# Fitting an antibody Fv to a helical surface of SEL1L family member 3

This site on SEL1L family member 3, from Amniota, posed a problem of mixed chemistry. Charged residues such as Arg103, Lys107 and Asp136 lay among greasy ones such as Leu110 and Ile134, so a binder had to cover hydrocarbon without stranding charges. All structures and binding outcomes here were computed, and none came from an assay.

Target sequence, possibly a single domain: CFSLNPCDSSFFSIFVIYFRHEALLHYVLAAEAGIEVSQTNLAHICEEKPELARRYLATNCVWRYYNFSISQINAPAFAYLKMGDFYYYGYQNHSKDLELSVRMYAKAALEGESQGFFNLALLMEEGNSIPPYILDHLEINRTLHSSNISILQELYQR

Starting Fv, the first lead: VH: QVQLQESGPGLVKPSQTLSLTCTVSGGSITDNLYDWSWIRQPPGKGLEWIGVIFMRRKPSYSPSLKSRVSISWDTSKNQFSLKLSSVTPADTAVYYCARTVDNSLSGDLGYWGQGTMVTVSS VL: QSALTQPPSVSGTPGQSVTISCAGANNNIGAYDYVSWYQQLPGTAPKLMIYKVSTRPSGIPDRFSGSKSGNTASLTISGLQAEDEADYYCASYASGGYTVFGTGTKLTVL

The predicted pose of the binder on its target:
Amino acid sequence: CFSLNPCDSSFFSIFVIYFRHEALLHYVLAAEAGIEVSQTNLAHICEEKPELARRYLATNCVWRYYNFSISQINAPAFAYLKMGDFYYYGYQNHSKDLELSVRMYAKAALEGESQGFFNLALLMEEGNSIPPYILDHLEINRTLHSSNISILQELYQR
Amino acid sequence: QVQLQESGPGLVKPSQTLSLTCTVSGGSITDNLYDWSWIRQPPGKGLEWIGVIFMRRKPSYSPSLKSRVSISWDTSKNQFSLKLSSVTPADTAVYYCARTVDNSLSGDLGYWGQGTMVTVSS
Amino acid sequence: QSALTQPPSVSGTPGQSVTISCAGANNNIGAYDYVSWYQQLPGTAPKLMIYKVSTRPSGIPDRFSGSKSGNTASLTISGLQAEDEADYYCASYASGGYTVFGTGTKLTVL
Repeated sequence: CFSLNPCDSSFFSIFVIYFRHEALLHYVLAAEAGIEVSQTNLAHICEEKPELARRYLATNCVWRYYNFSISQINAPAFAYLKMGDFYYYGYQNHSKDLELSVRMYAKAALEGESQGFFNLALLMEEGNSIPPYILDHLEINRTLHSSNISILQELYQR
Repeated sequence: QVQLQESGPGLVKPSQTLSLTCTVSGGSITDNLYDWSWIRQPPGKGLEWIGVIFMRRKPSYSPSLKSRVSISWDTSKNQFSLKLSSVTPADTAVYYCARTVDNSLSGDLGYWGQGTMVTVSS
Repeated sequence: QSALTQPPSVSGTPGQSVTISCAGANNNIGAYDYVSWYQQLPGTAPKLMIYKVSTRPSGIPDRFSGSKSGNTASLTISGLQAEDEADYYCASYASGGYTVFGTGTKLTVL
């Protein structure tokens, strides 16, 4: 039985563990070789299946594989959002770093992800400064005299 | 330990295109945490910023050079490159490549190559 | 673009303090807190001494300090030593997405 519903526990346990173990091994080998799609998939598995991850993968696998993903040129925008959140809140043994959080959300925004713009606006509302070179590269319309309110309005509209 | 090394011809004739490459070792050019720049210094003169690859996006260039300059990268070789077209003797300089020091928001240049002298002369 | 203006030379005696000025404009030093200072010994690449106006990178002695007021940034070297004799350049972020260097200052230790 492959259902998420209750089924024969001996069959489900043996077959699912064996099948998922082999799939995880392939993801690990590809992710460690630098294949971005495997890094993102493995990070997602680590995040969504914590019991499976704890049994077969490193305890830091969510951080490890999202961090590998954002080092690849074809990283998806949501990987930057994830690392932005990790730097914003801290994650496991990795302390907060608001400058890196801003950089990750800015990268998501530069890739066209509206959540990146929104998160930058939230950081700005909390009193964090957004560096002017980031605002310039995001093409936020402003003058040297622009108010924070006008900058926030544009970030939220994106 | 990140290291940067410039390479390219030391002599370029006027009107040609100057082409330089910066090879990065001890780190990856695709790392989103760093920005990568070119700077030059004419003999006996000061430093002049040329441009930067910011967050692996389209490069930004000095306003005075932007009509003649392009910066590109080659991720397979872990390199980034400078092309400066229509050179004159005024483009004679030591050319440096550099990386930011703290990979954050400051744009500071903490790691520099040794520099390569390019002379523009007939 | 226009370079930031620095005095061509400054001199001091060992143990004293010297200040190197860096005059900019309201679209660079006046607008942003992204000023850096570089030391260049003869025949070598520049070395970052100060960034974000006043922050020292690891390994830089605390006798190097930076500040700014209005459109002018300053590098102060206290307890001047012979090895501080070098060329010094300021740099600042400028509106429009670029960096501008200063004209450079030769520091002589008498």

Numbering runs sequentially along each chain. HC and LC mark the antibody's heavy and light chains, and unmarked residues are the target's.

## 1. HC 34, 54, 55 and LC 94

Phenylalanine in place of HC Tyr34 and HC Met55, histidine in place of HC Phe54 and glutamine in place of LC Ala94 loosened predicted binding. No reliable pose emerged. HC Met55 had nestled against Arg103, Ala106, Leu110 and Ile134, where a rigid ring may have fitted poorly.

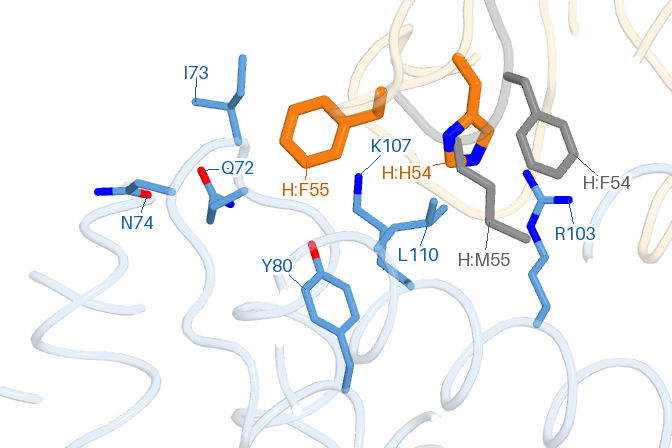
HC Phe55 and HC His54 overlaid on the earlier pose near Arg103, Lys107 and Leu110, with old side chains gray, new ones orange and target residues blue. Throughout, dashed lines are the polar contacts of just the one model drawn; the text goes by what most predictions agree on, which may be fewer bonds.

## 2. LC 99

With tryptophan in place of LC Thr99, the modelled interface bound far better, and this mutant became the current lead. Neither residue touched the target consistently, so the effect may have been indirect. Elsewhere, HC Phe54 reached Leu110, HC Arg57 formed a salt bridge with Glu111, and HC Asp35 hydrogen-bonded to Tyr133.

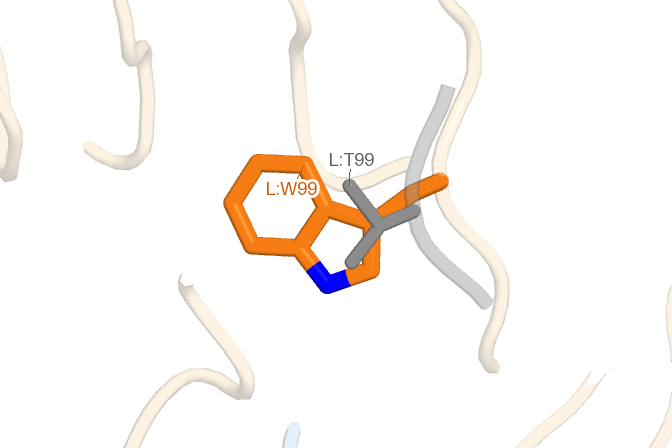
Tryptophan in place of LC Thr99, with no target residue close enough to draw.

## 3. HC 30, 58, 105 and LC 34

Methionine in place of HC Thr30, HC Lys58, HC Leu105 and LC Tyr34 gave a far weaker predicted binder than the current lead, with no dependable pose. Methionine could not reproduce the salt bridge from HC Lys58 to Glu139, though the blame may have been shared.

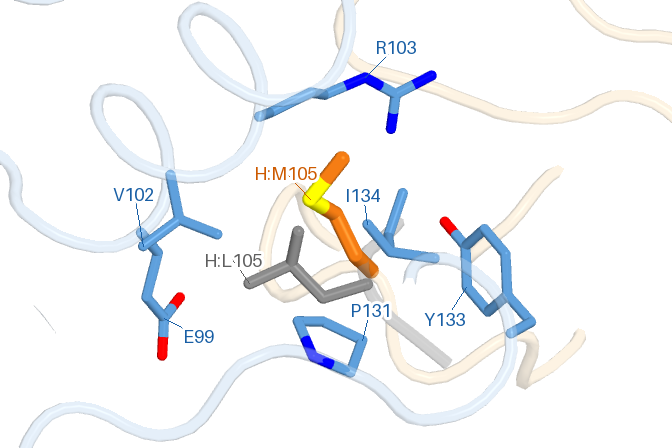
Methionine in place of HC Leu105, near Val102, Arg103 and Pro131.

## 4. HC 32, 54, 55 and 103

Lysine in place of HC Asn32, asparagine in place of HC Phe54, phenylalanine in place of HC Met55 and aspartate in place of HC Asn103 were predicted to be highly detrimental. The antibody docked differently. HC Asp103 paired with Arg103 and Lys107, but the hydrophobic contacts of HC 54 and 55 vanished, as did the hydrogen bond from HC 32 to Ile70's backbone.

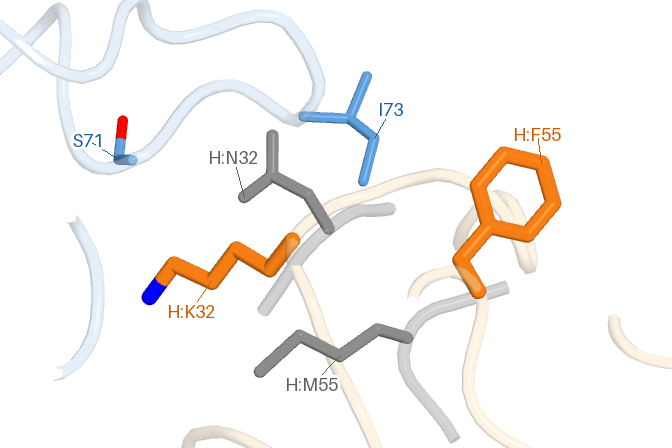
HC Lys32 and HC Phe55, with the old binder overlaid on the new pose and Ser71 and Ile73 drawn.

## 5. HC 54, 56, 60 and 104

Leucine in place of HC Phe54, methionine in place of HC Arg56 and HC Ser60, and aspartate in place of HC Ser104 loosened computed binding. HC Met56 removed a like charge near Lys107 but gave up hydrogen bonds to Gln72's backbone and Tyr80. Those from HC 60 to His137 and HC 104 to Arg103 also went, so lost polar contacts plausibly contributed.

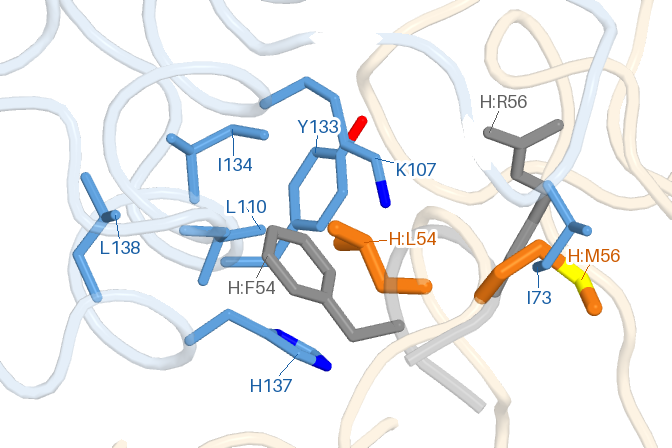
HC Leu54 and HC Met56, near Ile73, Leu110, Tyr133 and His137.

## 6. HC 29, 104 and LC 94, 98

With asparagine in place of HC Ile29, proline in place of HC Ser104, valine in place of LC Ala94 and arginine in place of LC Tyr98, the interface was predicted to bind better. This mutant became the current lead. HC Pro104 kept the backbone hydrogen bond to Arg103 and added packing against Glu99, Leu100 and Arg103, perhaps also stiffening CDR-H3. HC Asn29 came within grazing distance of Asn67, while neither LC edit made lasting contact.

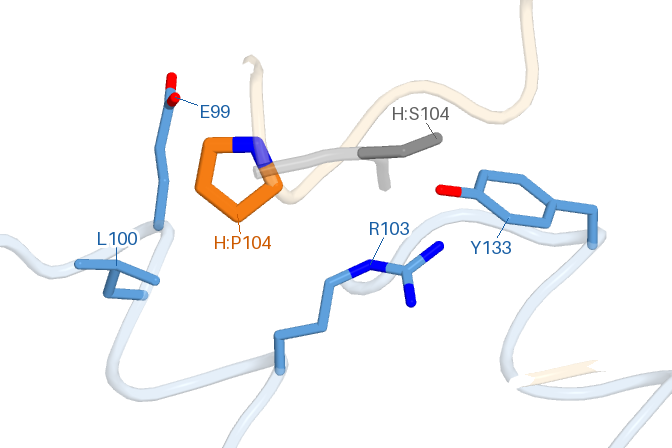
Proline in place of HC Ser104, near Glu99, Leu100 and Arg103.

## 7. HC 32

Glycine in place of HC Asn32 made a far weaker predicted binder. The amide in CDR-H1 had hydrogen-bonded to Tyr80 and the backbones of Ile70 and Gln72. Glycine only brushed them, suggesting that this polar network anchored the loop.

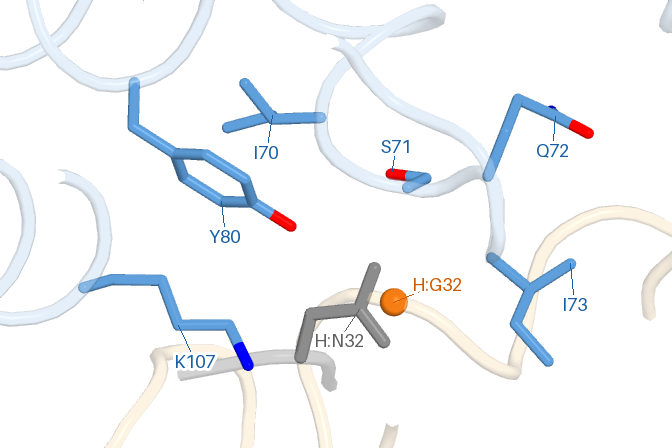
Glycine in place of HC Asn32, near Ile70, Gln72 and Tyr80.

## 8. HC 34, 36, 100 and 101

Methionine in place of HC Tyr34, tyrosine in place of HC Trp36, leucine in place of HC Thr100 and asparagine in place of HC Val101 were predicted to be beneficial, and all entered the current lead. Direct contacts explained little, since HC Met34 and HC Leu100 merely skimmed Arg103. CDR-H1 may have settled differently, as HC Asn29 now rested against Asn67 and HC Thr30 against Leu100.

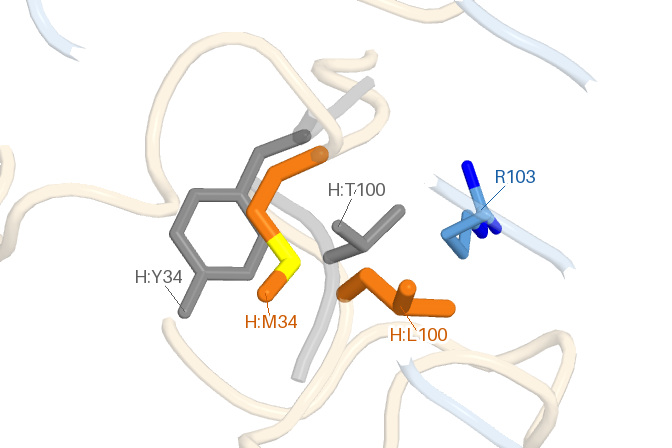
HC Met34 and HC Leu100, beside Arg103.

## 9. LC 96

Threonine in place of LC Gly96 roughly preserved predicted binding, and the current lead was retained. Both residues hydrogen-bonded to Asp136 through their backbone, which probably made the added side chain unimportant.

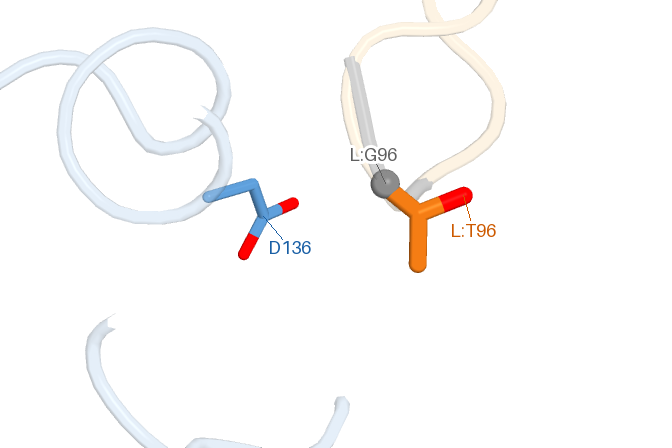
Threonine in place of LC Gly96, beside Asp136.

## 10. HC 29, 54, 105 and LC 97

With serine in place of HC Asn29, histidine in place of HC Phe54, tyrosine in place of HC Leu105 and threonine in place of LC Gly97, the modelled interface bound far worse. The pose shifted. HC 29 lost its hydrogen bond to Asn67, HC His54 left Leu110 and Ile134, and HC Tyr105 lost Glu99, Val102 and Tyr133. New salt bridges from HC Asp31 to Arg103 and Lys107 evidently did not compensate.

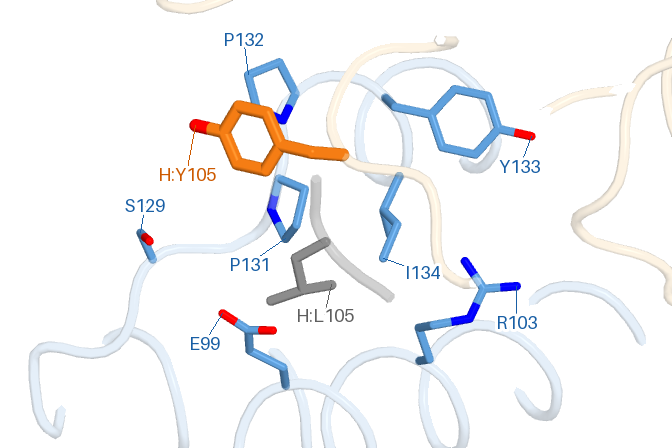
Tyrosine in place of HC Leu105, near Glu99, Pro131 and Pro132.

## 11. HC 33, 57 and LC 34, 93

Isoleucine in place of HC Leu33, proline in place of HC Arg57, phenylalanine in place of LC Tyr34 and serine in place of LC Tyr93 gave a weaker predicted binder. HC Ile33 and LC Phe34 kept their predecessors' contacts. The likelier causes were HC Pro57, which lost Leu110 and the Glu111 salt bridge, and LC Ser93, which lost ring packing and the hydrogen bond to Asp136.

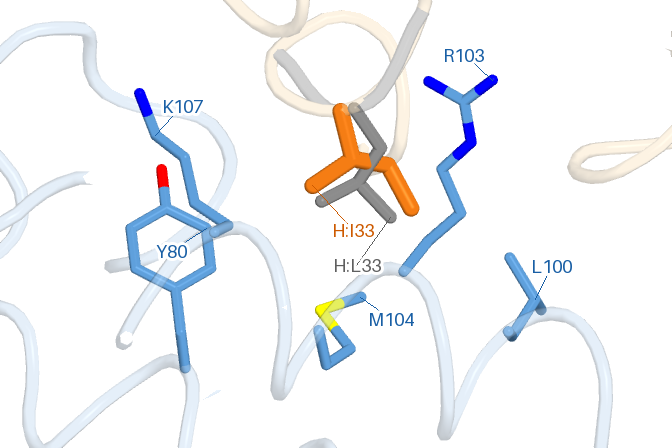
Isoleucine in place of HC Leu33, near Tyr80, Arg103, Met104 and Lys107.

## 12. HC 35

Tyrosine in place of HC Asp35 was predicted to be detrimental. The ring lay against Tyr133 and His137, but the salt bridge to Arg103 disappeared, as did HC Leu33's backbone hydrogen bond to that arginine. Pairing the charge apparently mattered more than extra packing.

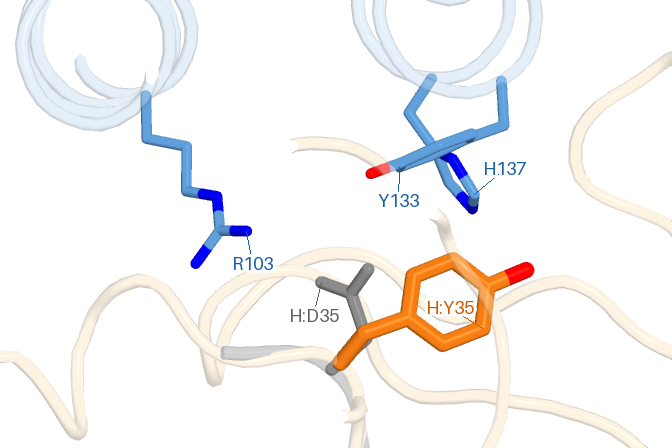
Tyrosine in place of HC Asp35, near Arg103, Tyr133 and His137.

## 13. HC 54, 57 and LC 34, 96

Tyrosine in place of HC Phe54, lysine in place of HC Arg57, aspartate in place of LC Tyr34 and glutamate in place of LC Gly96 loosened predicted binding. HC Lys57 and LC Glu96 kept the old contacts, while HC Tyr54 traded Ile134 for Tyr133. LC Asp34 largely abandoned Pro131, Pro132 and Tyr133, a patch probably better suited to a ring than a small charge.

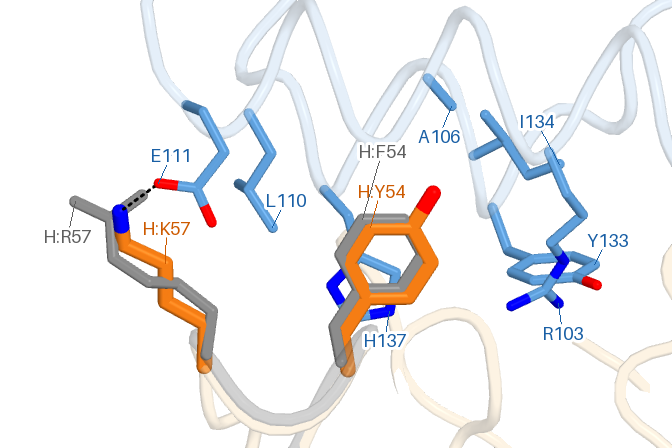
HC Tyr54 and HC Lys57, near Leu110, Glu111, Tyr133 and His137.

## 14. HC 33, 35 and LC 93, 95

With tyrosine in place of HC Leu33, glycine in place of HC Asp35, glutamate in place of LC Tyr93 and arginine in place of LC Ser95, the interface was predicted to bind far worse. No trustworthy pose emerged. Arg103 lost its acidic partner, and tyrosine may have crowded the leucine's niche among Tyr80, Arg103, Met104 and Lys107.

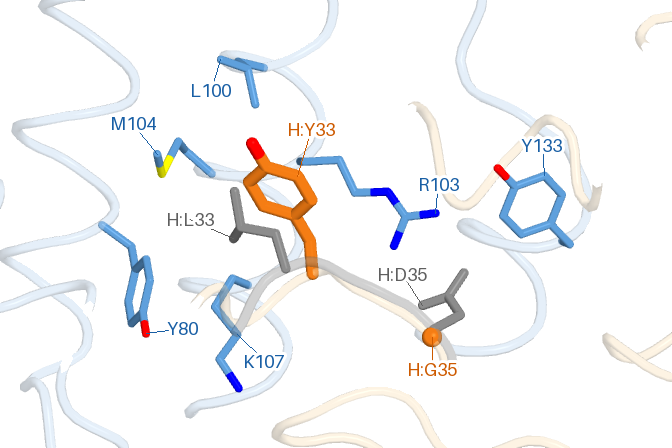
HC Tyr33 and HC Gly35 overlaid on the earlier pose, near Tyr80, Arg103 and Met104.

## 15. HC 54

Leucine in place of HC Phe54, now alone, gave a roughly equivalent predicted binder and was not carried forward. It kept His137 and exchanged Leu110 and Ile134 for Tyr133. Aromaticity seemed dispensable here, which hinted that mutant 5 had suffered from its other edits.

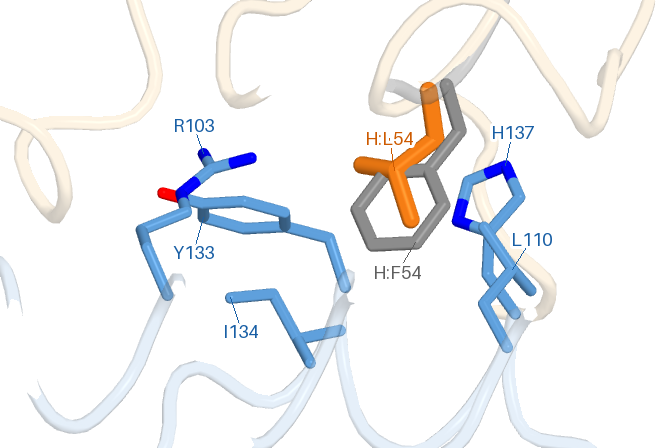
Leucine in place of HC Phe54, near Leu110, Tyr133 and His137.

## 16. HC 29

Isoleucine in place of HC Asn29, restoring the starting residue, was predicted to be highly detrimental. The hydrogen bond to Asn67 vanished, the pose shifted, and HC Asn32 lost its hold on the Ile70 and Gln72 backbones. Mutant 10, with serine here, had shown the same losses, suggesting that the asparagine held CDR-H1 in register.

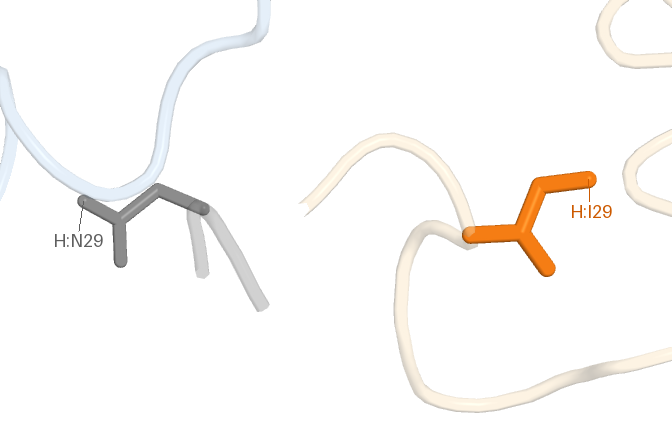
Isoleucine in place of HC Asn29, with the old binder overlaid on the new pose and no target residue close enough to draw.

## What this target wants

Mutant 8, which also carried the edits of mutants 2 and 6, was the best design. It was predicted to bind far better than the starting Fv, with a confidently modelled interface.

Final sequence: VH: QVQLQESGPGLVKPSQTLSLTCTVSGGSNTDNLMDYSWIRQPPGKGLEWIGVIFMRRKPSYSPSLKSRVSISWDTSKNQFSLKLSSVTPADTAVYYCARLNDNPLSGDLGYWGQGTMVTVSS VL: QSALTQPPSVSGTPGQSVTISCAGANNNIGAYDYVSWYQQLPGTAPKLMIYKVSTRPSGIPDRFSGSKSGNTASLTISGLQAEDEADYYCASYVSGGRWVFGTGTKLTVL

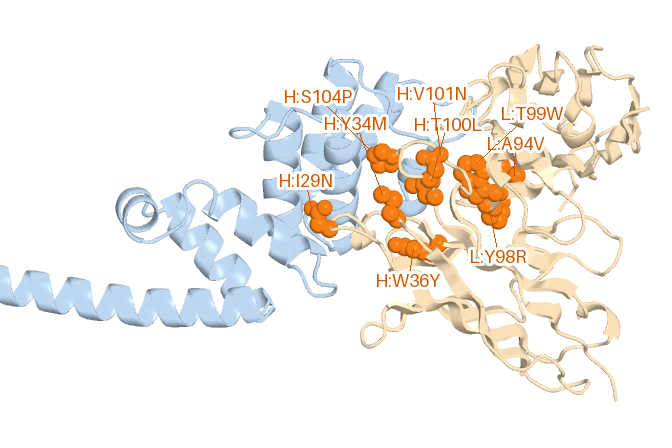
The final complex, with the target pale blue, the binder pale orange and side chains differing from the start as orange spheres.

The predictions favored precise polar partners in CDR-H1: asparagine at HC 29 for Asn67, asparagine at HC 32 for Tyr80 and the Ile70 and Gln72 backbones, and aspartate at HC 35 for Arg103. Tryptophan at LC 99, which lay against Tyr133 in the final model, was also strongly favored, while LC 96 tolerated threonine and HC 54 took either phenylalanine or leucine.

With less certainty, because their edits came in groups, the models favored nonpolar side chains at HC 33, 55, 104 and 105, positive charges at HC 57 and 58 facing Glu111 and Glu139, and rings at LC 34 and 93 over Pro132 and Tyr133. They argued against removing the CDR-H1 amides, trading the Arg103 salt bridge for bulk, or accepting new salt bridges at the cost of the established pose.